Reshaping a nanobody against a Streptomyces ASCH domain

The target was an ASCH domain-containing protein from Streptomyces, possibly just one domain of it. Its binding site combined short helical stretches with neighboring loops.

Target sequence: MKALTVHQPWADAIAYGGKRIENRSWTPPAAAVGSTILIHAGKTFDPTARFVITDWKALDNWPDARGAIIATAVLAGHHRADGCCAPWGDARGHHWQLTDVQPLTEPVPCRGAQRLWTPGVAVQAIRTA

Starting nanobody: QVQLVESGGGLVQAGGSLRLSCGASGTLGSINLMGWYRQASGKQRELVASIFSNGIPGYADSVKGRFTISRDNAKNTVYLQMNSLKPEDTAVYYCKATIFSDAGKKQYWGQGTQVTVSS

Co-folded model of the target and the binder:
Amino acid sequence: MKALTVHQPWADAIAYGGKRIENRSWTPPAAAVGSTILIHAGKTFDPTARFVITDWKALDNWPDARGAIIATAVLAGHHRADGCCAPWGDARGHHWQLTDVQPLTEPVPCRGAQRLWTPGVAVQAIRTA
Amino acid sequence: QVQLVESGGGLVQAGGSLRLSCGASGTLGSINLMGWYRQASGKQRELVASIFSNGIPGYADSVKGRFTISRDNAKNTVYLQMNSLKPEDTAVYYCKATIFSDAGKKQYWGQGTQVTVSS
């Protein structure tokens, strides 16, 4: 099962906030489309979130886990950005479409990696709520 | 470390106005949320208003149209203009700041300032 590292607060926005479009400059491998992926919250916080997230209560209350797997999602598809998918989709690059997002009952601490990467043996312990 | 200092509370008659200020010492970073909570005697602390570092405000329904939150990022200060005050607005008002960075989410509270609205 592959994982994708996502900066906060976007990782929490996927897990808890209804974000279903992830922005990447690259497309996923064809084999990953239709598969379940792990959402890994990285250590970095993206300050540009202040231009997109206006629900101040949600942002203030989200857990802000860092360096951990926090959810599963189905990578349902992708498309080139074309002024679509507001408010989550960037104007440029590629939009990855996520469905069936399931937060974990407990975050699973692990180091992240770039692109789609394979976590260690701890994947067997992952439980959704 | 961030410290928050509230000022501007006091006693006012119903229908009157007050302006609260909350100054933050230290660095807030580029993304932060500042705002006001209040706690009336015997009640739970409740959100009144907040404002993102980008200037977008949010309000509790009970204060919409009467209260206005604003911020001066150059001074690291947030203001709450309270108009048309009612006895129900009587509470201790607390400033809160939430700072988001690579070091994590950090939350800070002020000591509170009393607002008393007499009938």
């Amino acid at each position: 099962m592959k994982a994708l590292t996502v900066h906060q607060p976007w990782a929490d926005a996927i897990a808890y906030g209804g974000k279903r479009i992830e922005n990447r400059s690259w497309t996923p491998p064809a084999a990953a489309v239709g598969s379940t992926i792990l959402i890994h919250a990285g250590k970095t916080f993206d300050p540009t979130a202040r231009f997109v997230i206006t629900d101040w209560k949600a942002l203030d209350n989200w857990p802000d886990a860092r360096g951990a797997i926090i959810a599963t999602a189905v990578l349902a598809g992708h498309h080139r950005a074309d002024g679509c998918c507001a408010p989550w989709g960037d104007a440029r690059g590629h939009h990855w479409q996520l469905t069936d997002v399931q937060p974990l009952t407990e975050p699973v601490p692990c180091r992240g990696a770039q692109r789609l990467w394979t976590p260690g043996v701890a994947v067997q312990a992952i439980r959704t709520a | 470390q961030v410290q928050l200092v509230e000022s501007g509370g006091g006693l006012v008659q119903a229908g009157g106005s007050l302006r609260l200020s909350c100054g933050a010492s230290g660095t807030l970073g580029s993304i932060n949320l500042m705002g006001w909570y209040r706690q009336a005697s015997g009640k739970q602390r409740e959100l009144v208003a907040s404002i993102f570092s980008n200037g977008i405000p949010g309000y509790a329904d009970s204060v919409k149209g009467r209260f206005t939150i604003s911020r001066d990022n150059a001074k690291n200060t947030v203001y709450l203009q309270m108009n048309s005050l009612k006895p129900e607005d009587t509470a201790v008002y607390y400033c809160k700041a939430t700072i988001f960075s690579d070091a994590g989410k950090k939350q800070y509270w002020g000591q509170g300032t009393q607002v008393t609205v007499s009938s």

Numbering runs sequentially along each chain, without an antibody scheme. Every structure and binding effect here was computed, not measured.

The nanobody's CDR1 and CDR2 lay against the target's helical residues, including Arg50, Trp56 and Leu59. CDR3 reached the target's Asp60 and loop residues Thr44, Phe45, Asp64 and Arg66. Each candidate was built from, and compared with, the best design so far, called the template.

The first candidate, F100Y/G104Y/Q107K, changed CDR3. The binder's Phe100 had packed against the target's Phe45 and Leu59, Gly104 had grazed Asp64 and Arg66, and Gln107 had hydrogen-bonded to Asp60. It came out far behind in the prediction. No reliable pose emerged, so no new contacts could be read.

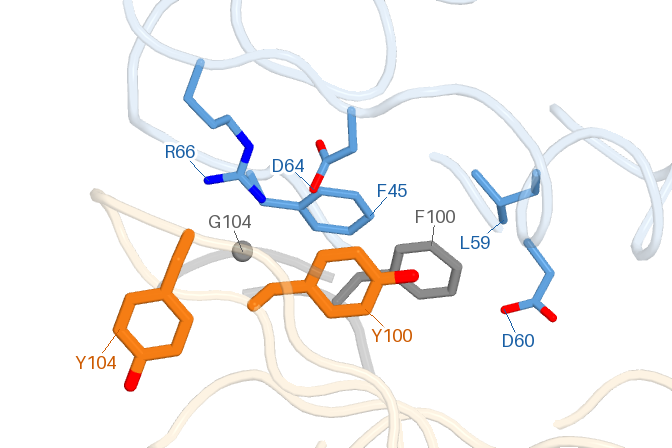
F100Y/G104Y near Phe45, Leu59, Asp64 and Arg66, with old side chains gray, new ones orange and target residues blue. Throughout, dashed lines are the polar contacts of just the one model drawn; the description keeps to bonds found in a majority of the models.

K96T/F100Y/G104K altered two of the same positions, along with the binder's Lys96, which had formed a salt bridge with the target's Asp60. This was computed to be highly unfavorable, again without a dependable pose. Threonine cannot supply that charge pairing, though any of the changes could have been responsible.

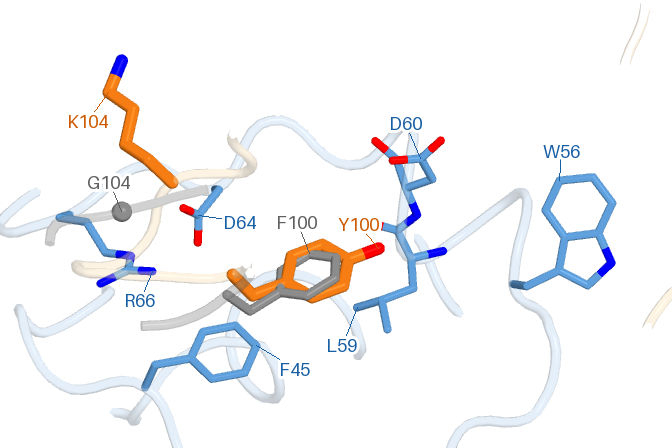
F100Y/G104K overlaid on the template's pose, near the target's Phe45, Leu59, Asp64 and Arg66.

In F52Y/N54D/F100Y, the binder's Phe100 changed alongside two CDR2 residues: Phe52, which had rested on the target's Leu59, and Asn54, hydrogen-bonded to the Arg50 backbone. The set was expected to reduce affinity. Tyr52 moved to Arg50 and Trp56, Asp54 made a salt bridge with Arg50, and Tyr100 kept only Phe45. The binder's Ile31 also lost Phe45 and Arg50, so weaker hydrophobic packing may have outweighed the new charge pair.

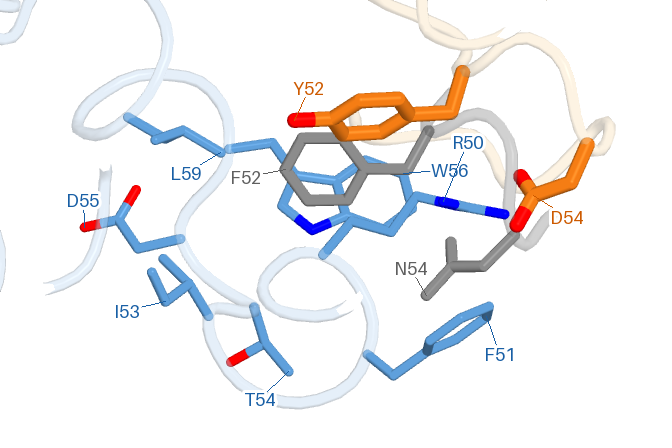
F52Y/N54D beside the target's Arg50, Trp56 and Leu59.

Next came S53G/K105Q. The binder's Ser53 had only brushed the target's Arg50, whereas Lys105 had hydrogen-bonded to the backbone of Asp60, Trp62 and Asp64 and leaned on Asp64. The prediction put this candidate far behind and settled on no clear pose. Lysine's charged tip suits a cluster of backbone carbonyls, making its loss the likelier cause.

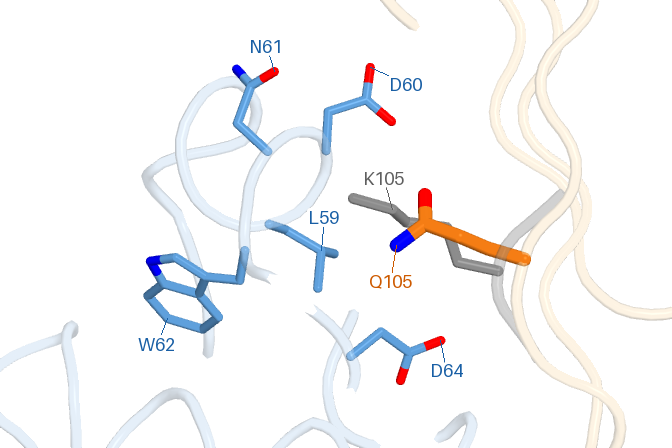
K105Q beside the target's Asp60, Trp62 and Asp64.

I31T/I56N made two binder positions polar. Ile31, in CDR1, had touched the target's Phe45, Pro47 and Arg50, and Ile56, in CDR2, had touched Thr54. The pair was computed to be favorable and became the template. Thr31 retained Phe45, while Asn56 sat only loosely near Thr54 and Trp56. These sparser contacts did not explain the gain.

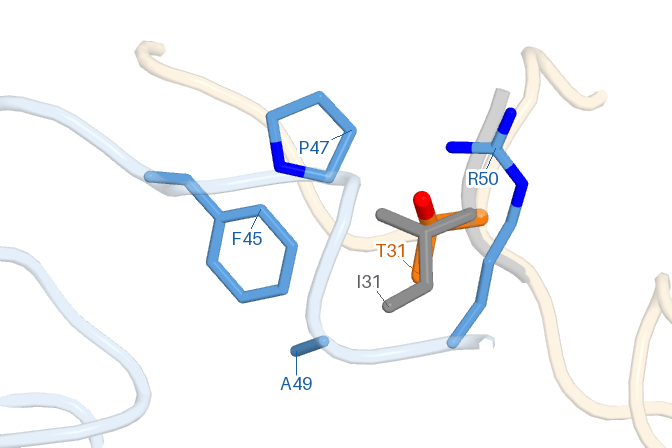
I31T near the target's Phe45, Pro47 and Arg50.

F52I/D102N replaced the binder's Phe52, against the target's Leu59, and Asp102, which had packed on Thr44 and made hydrogen bonds to the Phe45 backbone and to Arg66. It came out ahead in the prediction, and both changes were carried forward. Ile52 packed on Trp56, and Asn102 held Thr44 and Phe45 but not Arg66. A compact branched side chain may have fitted Trp56 well, or a neutral amide may have suited the loop backbone.

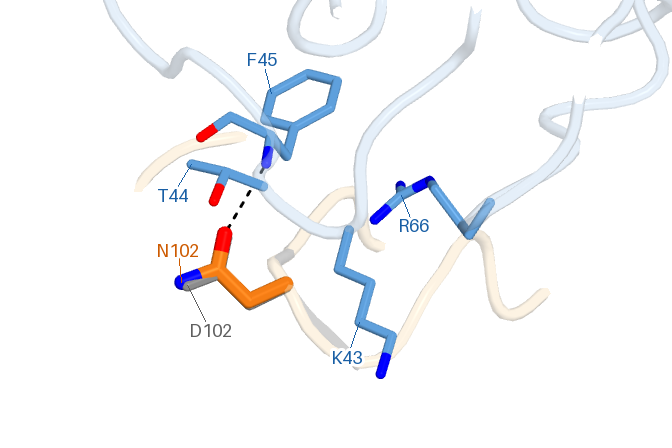
D102N beside the target's Thr44, Phe45 and Arg66.

S50L/S53N changed two CDR2 serines. In this template, Ser50 had no stable partner and Ser53 just skimmed the target's Arg50. Predicted affinity was essentially unchanged, so the template stayed. Leu50 reached the target's Trp56 and Asn53 remained peripheral, suggesting there was room for leucine but no clear reward in this setting.

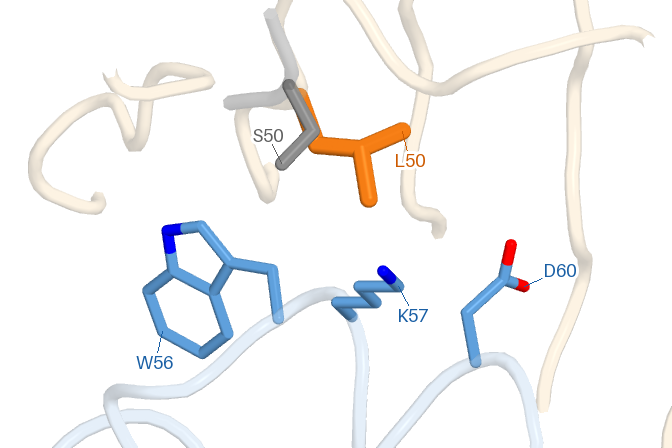
S50L near the target's Trp56, Lys57 and Asp60.

N102H/G104F put rings into CDR3, where the binder's Asn102 had engaged the target's Thr44 and Phe45, and Gly104 had hovered by Asp64 and Arg66. It was expected to reduce affinity sharply. His102 gave up both partners, bonding only to Arg66 through its backbone, and Phe104 hardly met Asp64. The added bulk may have disturbed the loop's fit.

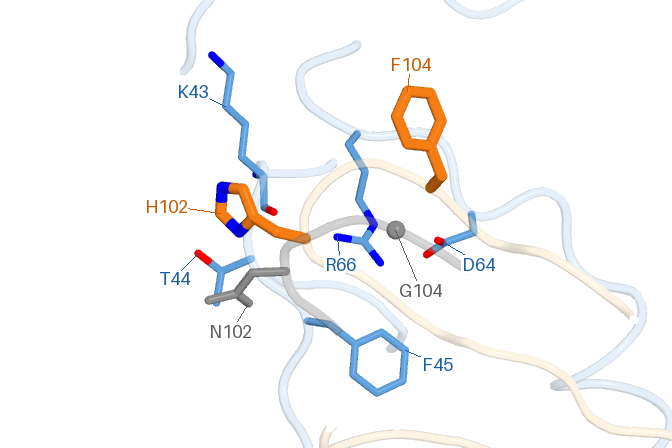
N102H/G104F near the target's Thr44, Phe45, Asp64 and Arg66.

With I52V/S101Y, the binder's Ile52, on the target's Trp56, was shortened, and Ser101, whose backbone bonded to Arg66, was enlarged. The result was computed to be strongly unfavorable. Val52 traded Trp56 for Arg50, and Tyr101 preserved the backbone bond without adding anything. Valine may have been too short, or tyrosine too large for the loop.

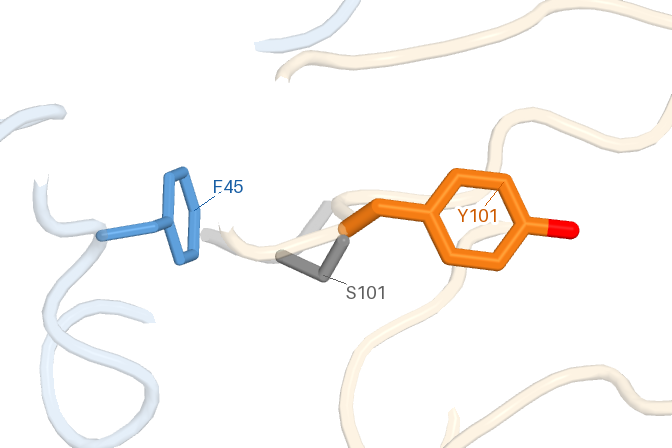
S101Y near the target's Phe45.

N102T/K105Q exchanged the binder's Asn102, at the target's Thr44 and Phe45, and Lys105, bonded to the backbone from Asp60 to Asp64. This candidate fell far behind in the prediction. Thr102 bonded to Phe45 and Arg66 but left Thr44. Gln105 still touched Asp64 yet made none of lysine's hydrogen bonds, and the binder's Gln107 lost Asp60. A shorter, neutral side chain apparently could not hold that backbone.

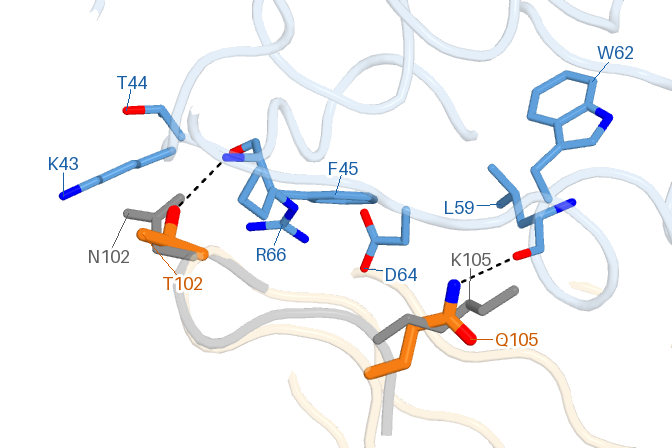
N102T/K105Q near the target's Thr44, Phe45, Trp62 and Asp64.

T31I/I52L/S53N followed. The binder's Thr31 had by now been touching the target's Phe45 and Trp56, Ile52 lay on Trp56, and Ser53 was at the fringe of Arg50. The combination was computed to be unfavorable. Ile31 touched Arg50 instead, Leu52 stayed on Trp56, and Asn53 had no lasting contact. Losing the aromatic partners of position 31 was a plausible cost.

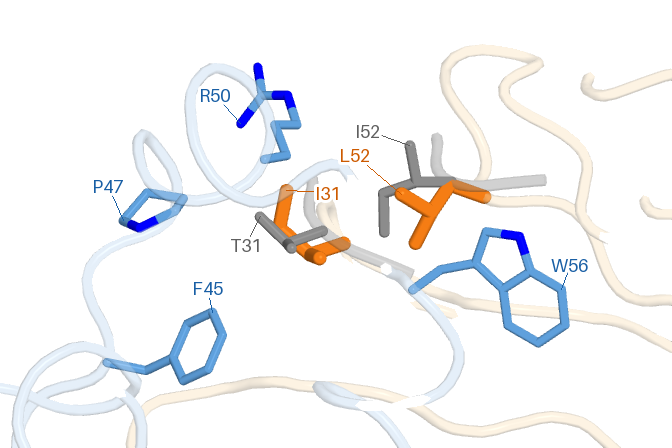
T31I/I52L near the target's Phe45, Arg50 and Trp56.

L33Y/S101V/K105Y replaced the binder's Leu33, packed against the target's Trp56 and Asp60, together with Ser101 and Lys105, which had bonded to Arg66 and the Asp60 to Asp64 backbone, respectively. A large drop in affinity was expected, and the model found no convincing pose. Removing lysine's charged tip again may have contributed.

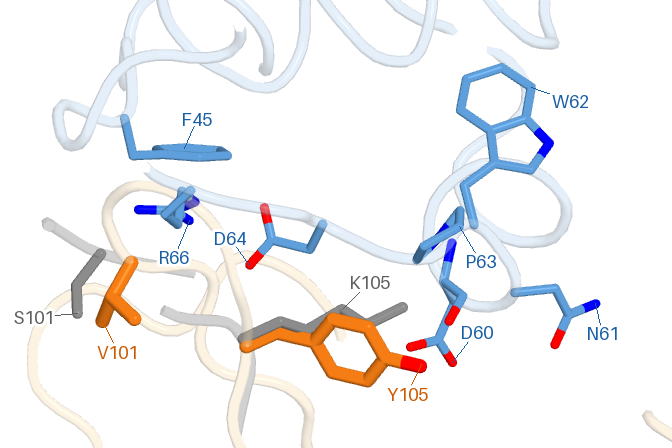
S101V/K105Y overlaid on the template's pose, near the target's Phe45, Asp60, Trp62, Asp64 and Arg66.

In F100L/S101T, the binder's Phe100 had been nestled among the target's Phe45, Trp56 and Leu59, with Ser101 bonded to Arg66. The prediction placed it far behind. Leu100 kept those partners and added Arg50, but the whole pose shifted: Thr101 lost Arg66, and the binder's Asn102 left Thr44 and Phe45. The original pair probably helped keep CDR3 aligned with the target's loops.

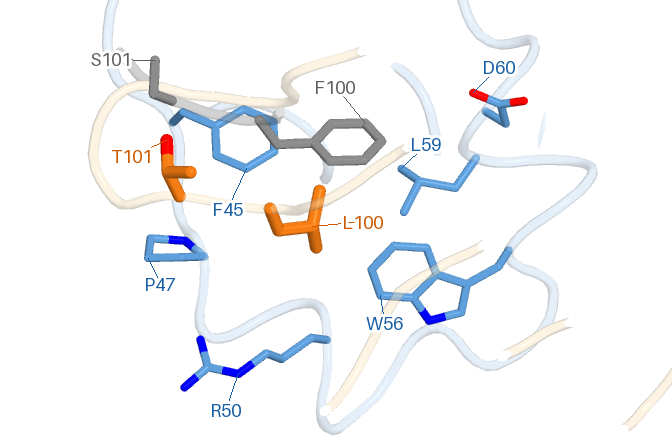
F100L/S101T near the target's Phe45, Arg50, Trp56 and Leu59.

T31E/I52W/S101M changed the binder's Thr31, on the target's Phe45 and Trp56, Ile52, on Trp56, and Ser101, at Arg66. It was computed to be very unfavorable. Glu31 touched only Pro47, Met101 kept the backbone bond, and Trp52 spread over Phe45, Arg50, Trp56 and Leu59. Meanwhile the binder's Phe100 lost Leu59 and Asn102 lost Thr44 and Phe45, so the large ring may have displaced its neighbors.

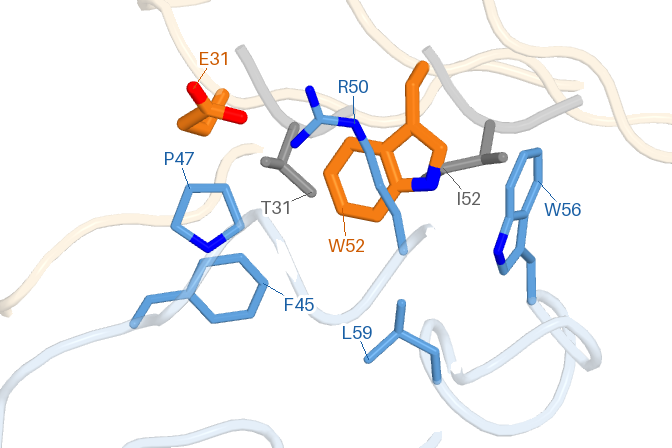
T31E/I52W near the target's Phe45, Pro47, Arg50, Trp56 and Leu59.

T31F/S50L/N54E involved the binder's Thr31, on the target's Phe45 and Trp56, the unengaged Ser50, and Asn54, bonded to the Arg50 backbone. It was expected to enhance affinity and became the template. Phe31 covered Phe45, Pro47, Ala49, Arg50, Trp56 and Leu59, while Leu50 packed on Trp56 and Asp60. Glu54 lay against Arg50 and Phe51 and formed a salt bridge with Arg50, although the binder's Gln107 released Asp60. Fuller hydrophobic packing and a long acidic side chain probably helped, but their shares could not be separated.

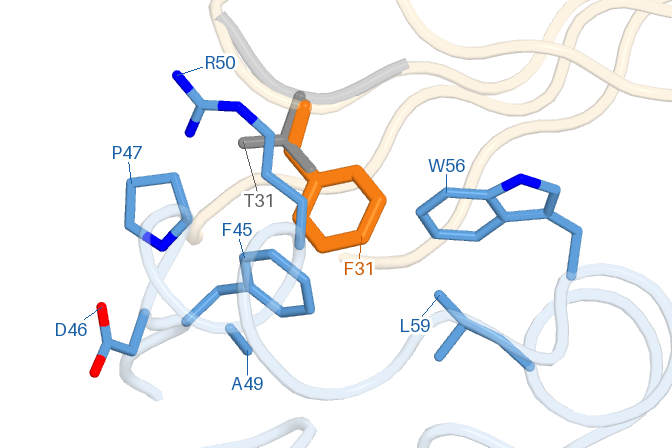
T31F among the target's Phe45, Pro47, Ala49, Arg50, Trp56 and Leu59.

N102L/G104R/K105F returned to CDR3. The binder's Asn102 had engaged the target's Thr44, Phe45 and Arg66, Gly104 had been close to Asp64 and Arg66, and Lys105 had held the Asp60 to Asp64 backbone. This came out far behind in the prediction, with no trustworthy pose. Leucine and phenylalanine side chains cannot hydrogen-bond, a likely handicap against exposed backbone.

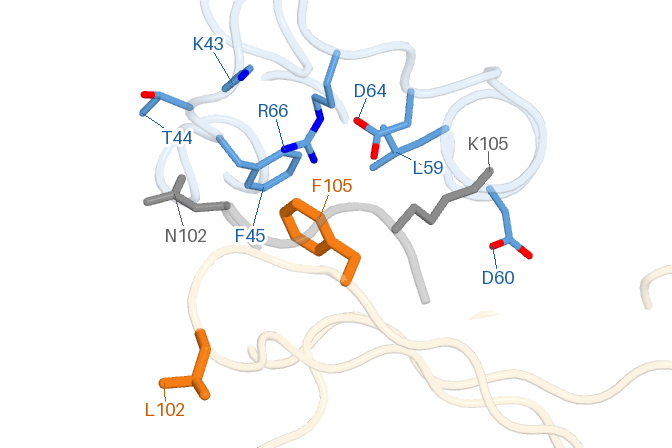
N102L/K105F overlaid on the template's pose, near the target's Thr44, Phe45, Asp60 and Asp64.

F31D/I52F/S101E replaced the binder's Phe31, spread across the target's hydrophobic patch, Ile52, now on Arg50 and Trp56, and Ser101, at Arg66. Affinity was expected to fall steeply. Asp31 reached only Pro47, Phe52 added Leu59, and Glu101 kept the backbone bond without forming a salt bridge. Uncovering the patch was probably costly.

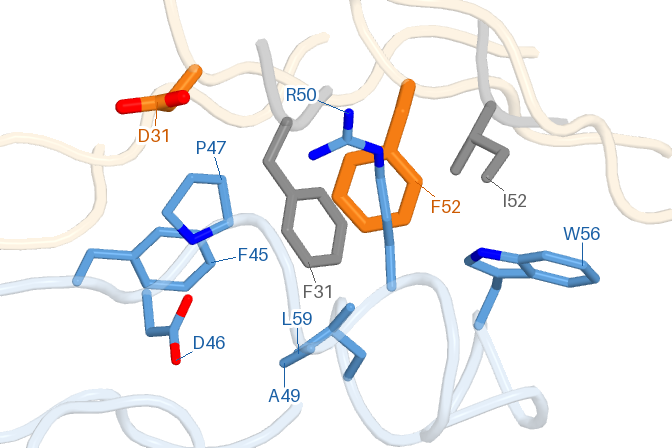
F31D/I52F near the target's Phe45, Pro47, Arg50, Trp56 and Leu59.

F31E/L33F changed the binder's Phe31, on that same patch, and Leu33, on the target's Trp56 and Asp60. It was computed to be markedly unfavorable. Glu31 touched Pro47 and formed a salt bridge with Arg50, while Phe33 met Arg50, Trp56 and Leu59 as the binder's Phe100 lost Leu59. The charge pair seemingly could not make up for the disrupted packing.

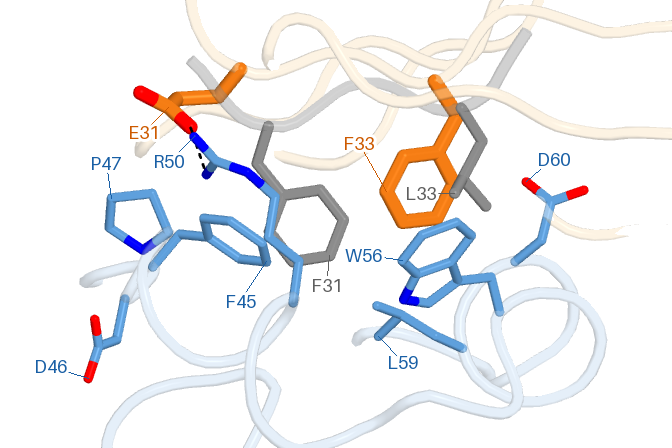
F31E/L33F near the target's Pro47, Arg50, Trp56 and Leu59.

The best design overall carried I31F/S50L/F52I/N54E/I56N/D102N. It came out far ahead of the starting nanobody in the prediction, with a confidently modelled interface.

Final nanobody: QVQLVESGGGLVQAGGSLRLSCGASGTLGSFNLMGWYRQASGKQRELVALIISEGNPGYADSVKGRFTISRDNAKNTVYLQMNSLKPEDTAVYYCKATIFSNAGKKQYWGQGTQVTVSS

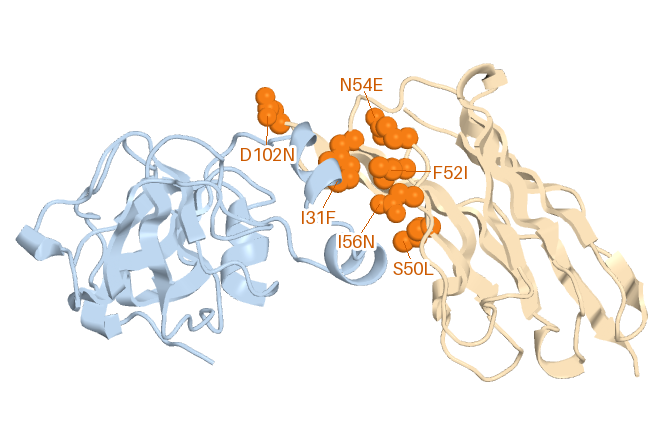
The final complex, with the target pale blue, the binder pale orange and side chains that differ from the start as orange spheres.

Changes always came in groups, so the lessons for single positions remain inferences. The predictions favored covering the target's Phe45, Trp56 and Leu59 patch with phenylalanines at binder positions 31 and 100, supported by aliphatic Leu33, Leu50 and Ile52 on Trp56. At the edge, they favored the binder's Glu54 paired with the target's Arg50, and Asn56 beside Trp56.

They also favored a polar grip on the rest of the site. The binder's Lys96, Thr98 and framework Tyr37 converged on the target's Asp60. A small Ser101 and an amide at 102 fitted against the target's Thr44, Phe45 and Arg66, and the binder's Lys105 held the Asp60 to Asp64 backbone.

Judging by the predictions, the things to avoid were acids at binder position 31, rings at 33, departures from isoleucine at 52, bulk at 101 or 104, and replacement of Phe100 or Lys105. Extra contacts from one residue offered little when its neighbors lost theirs.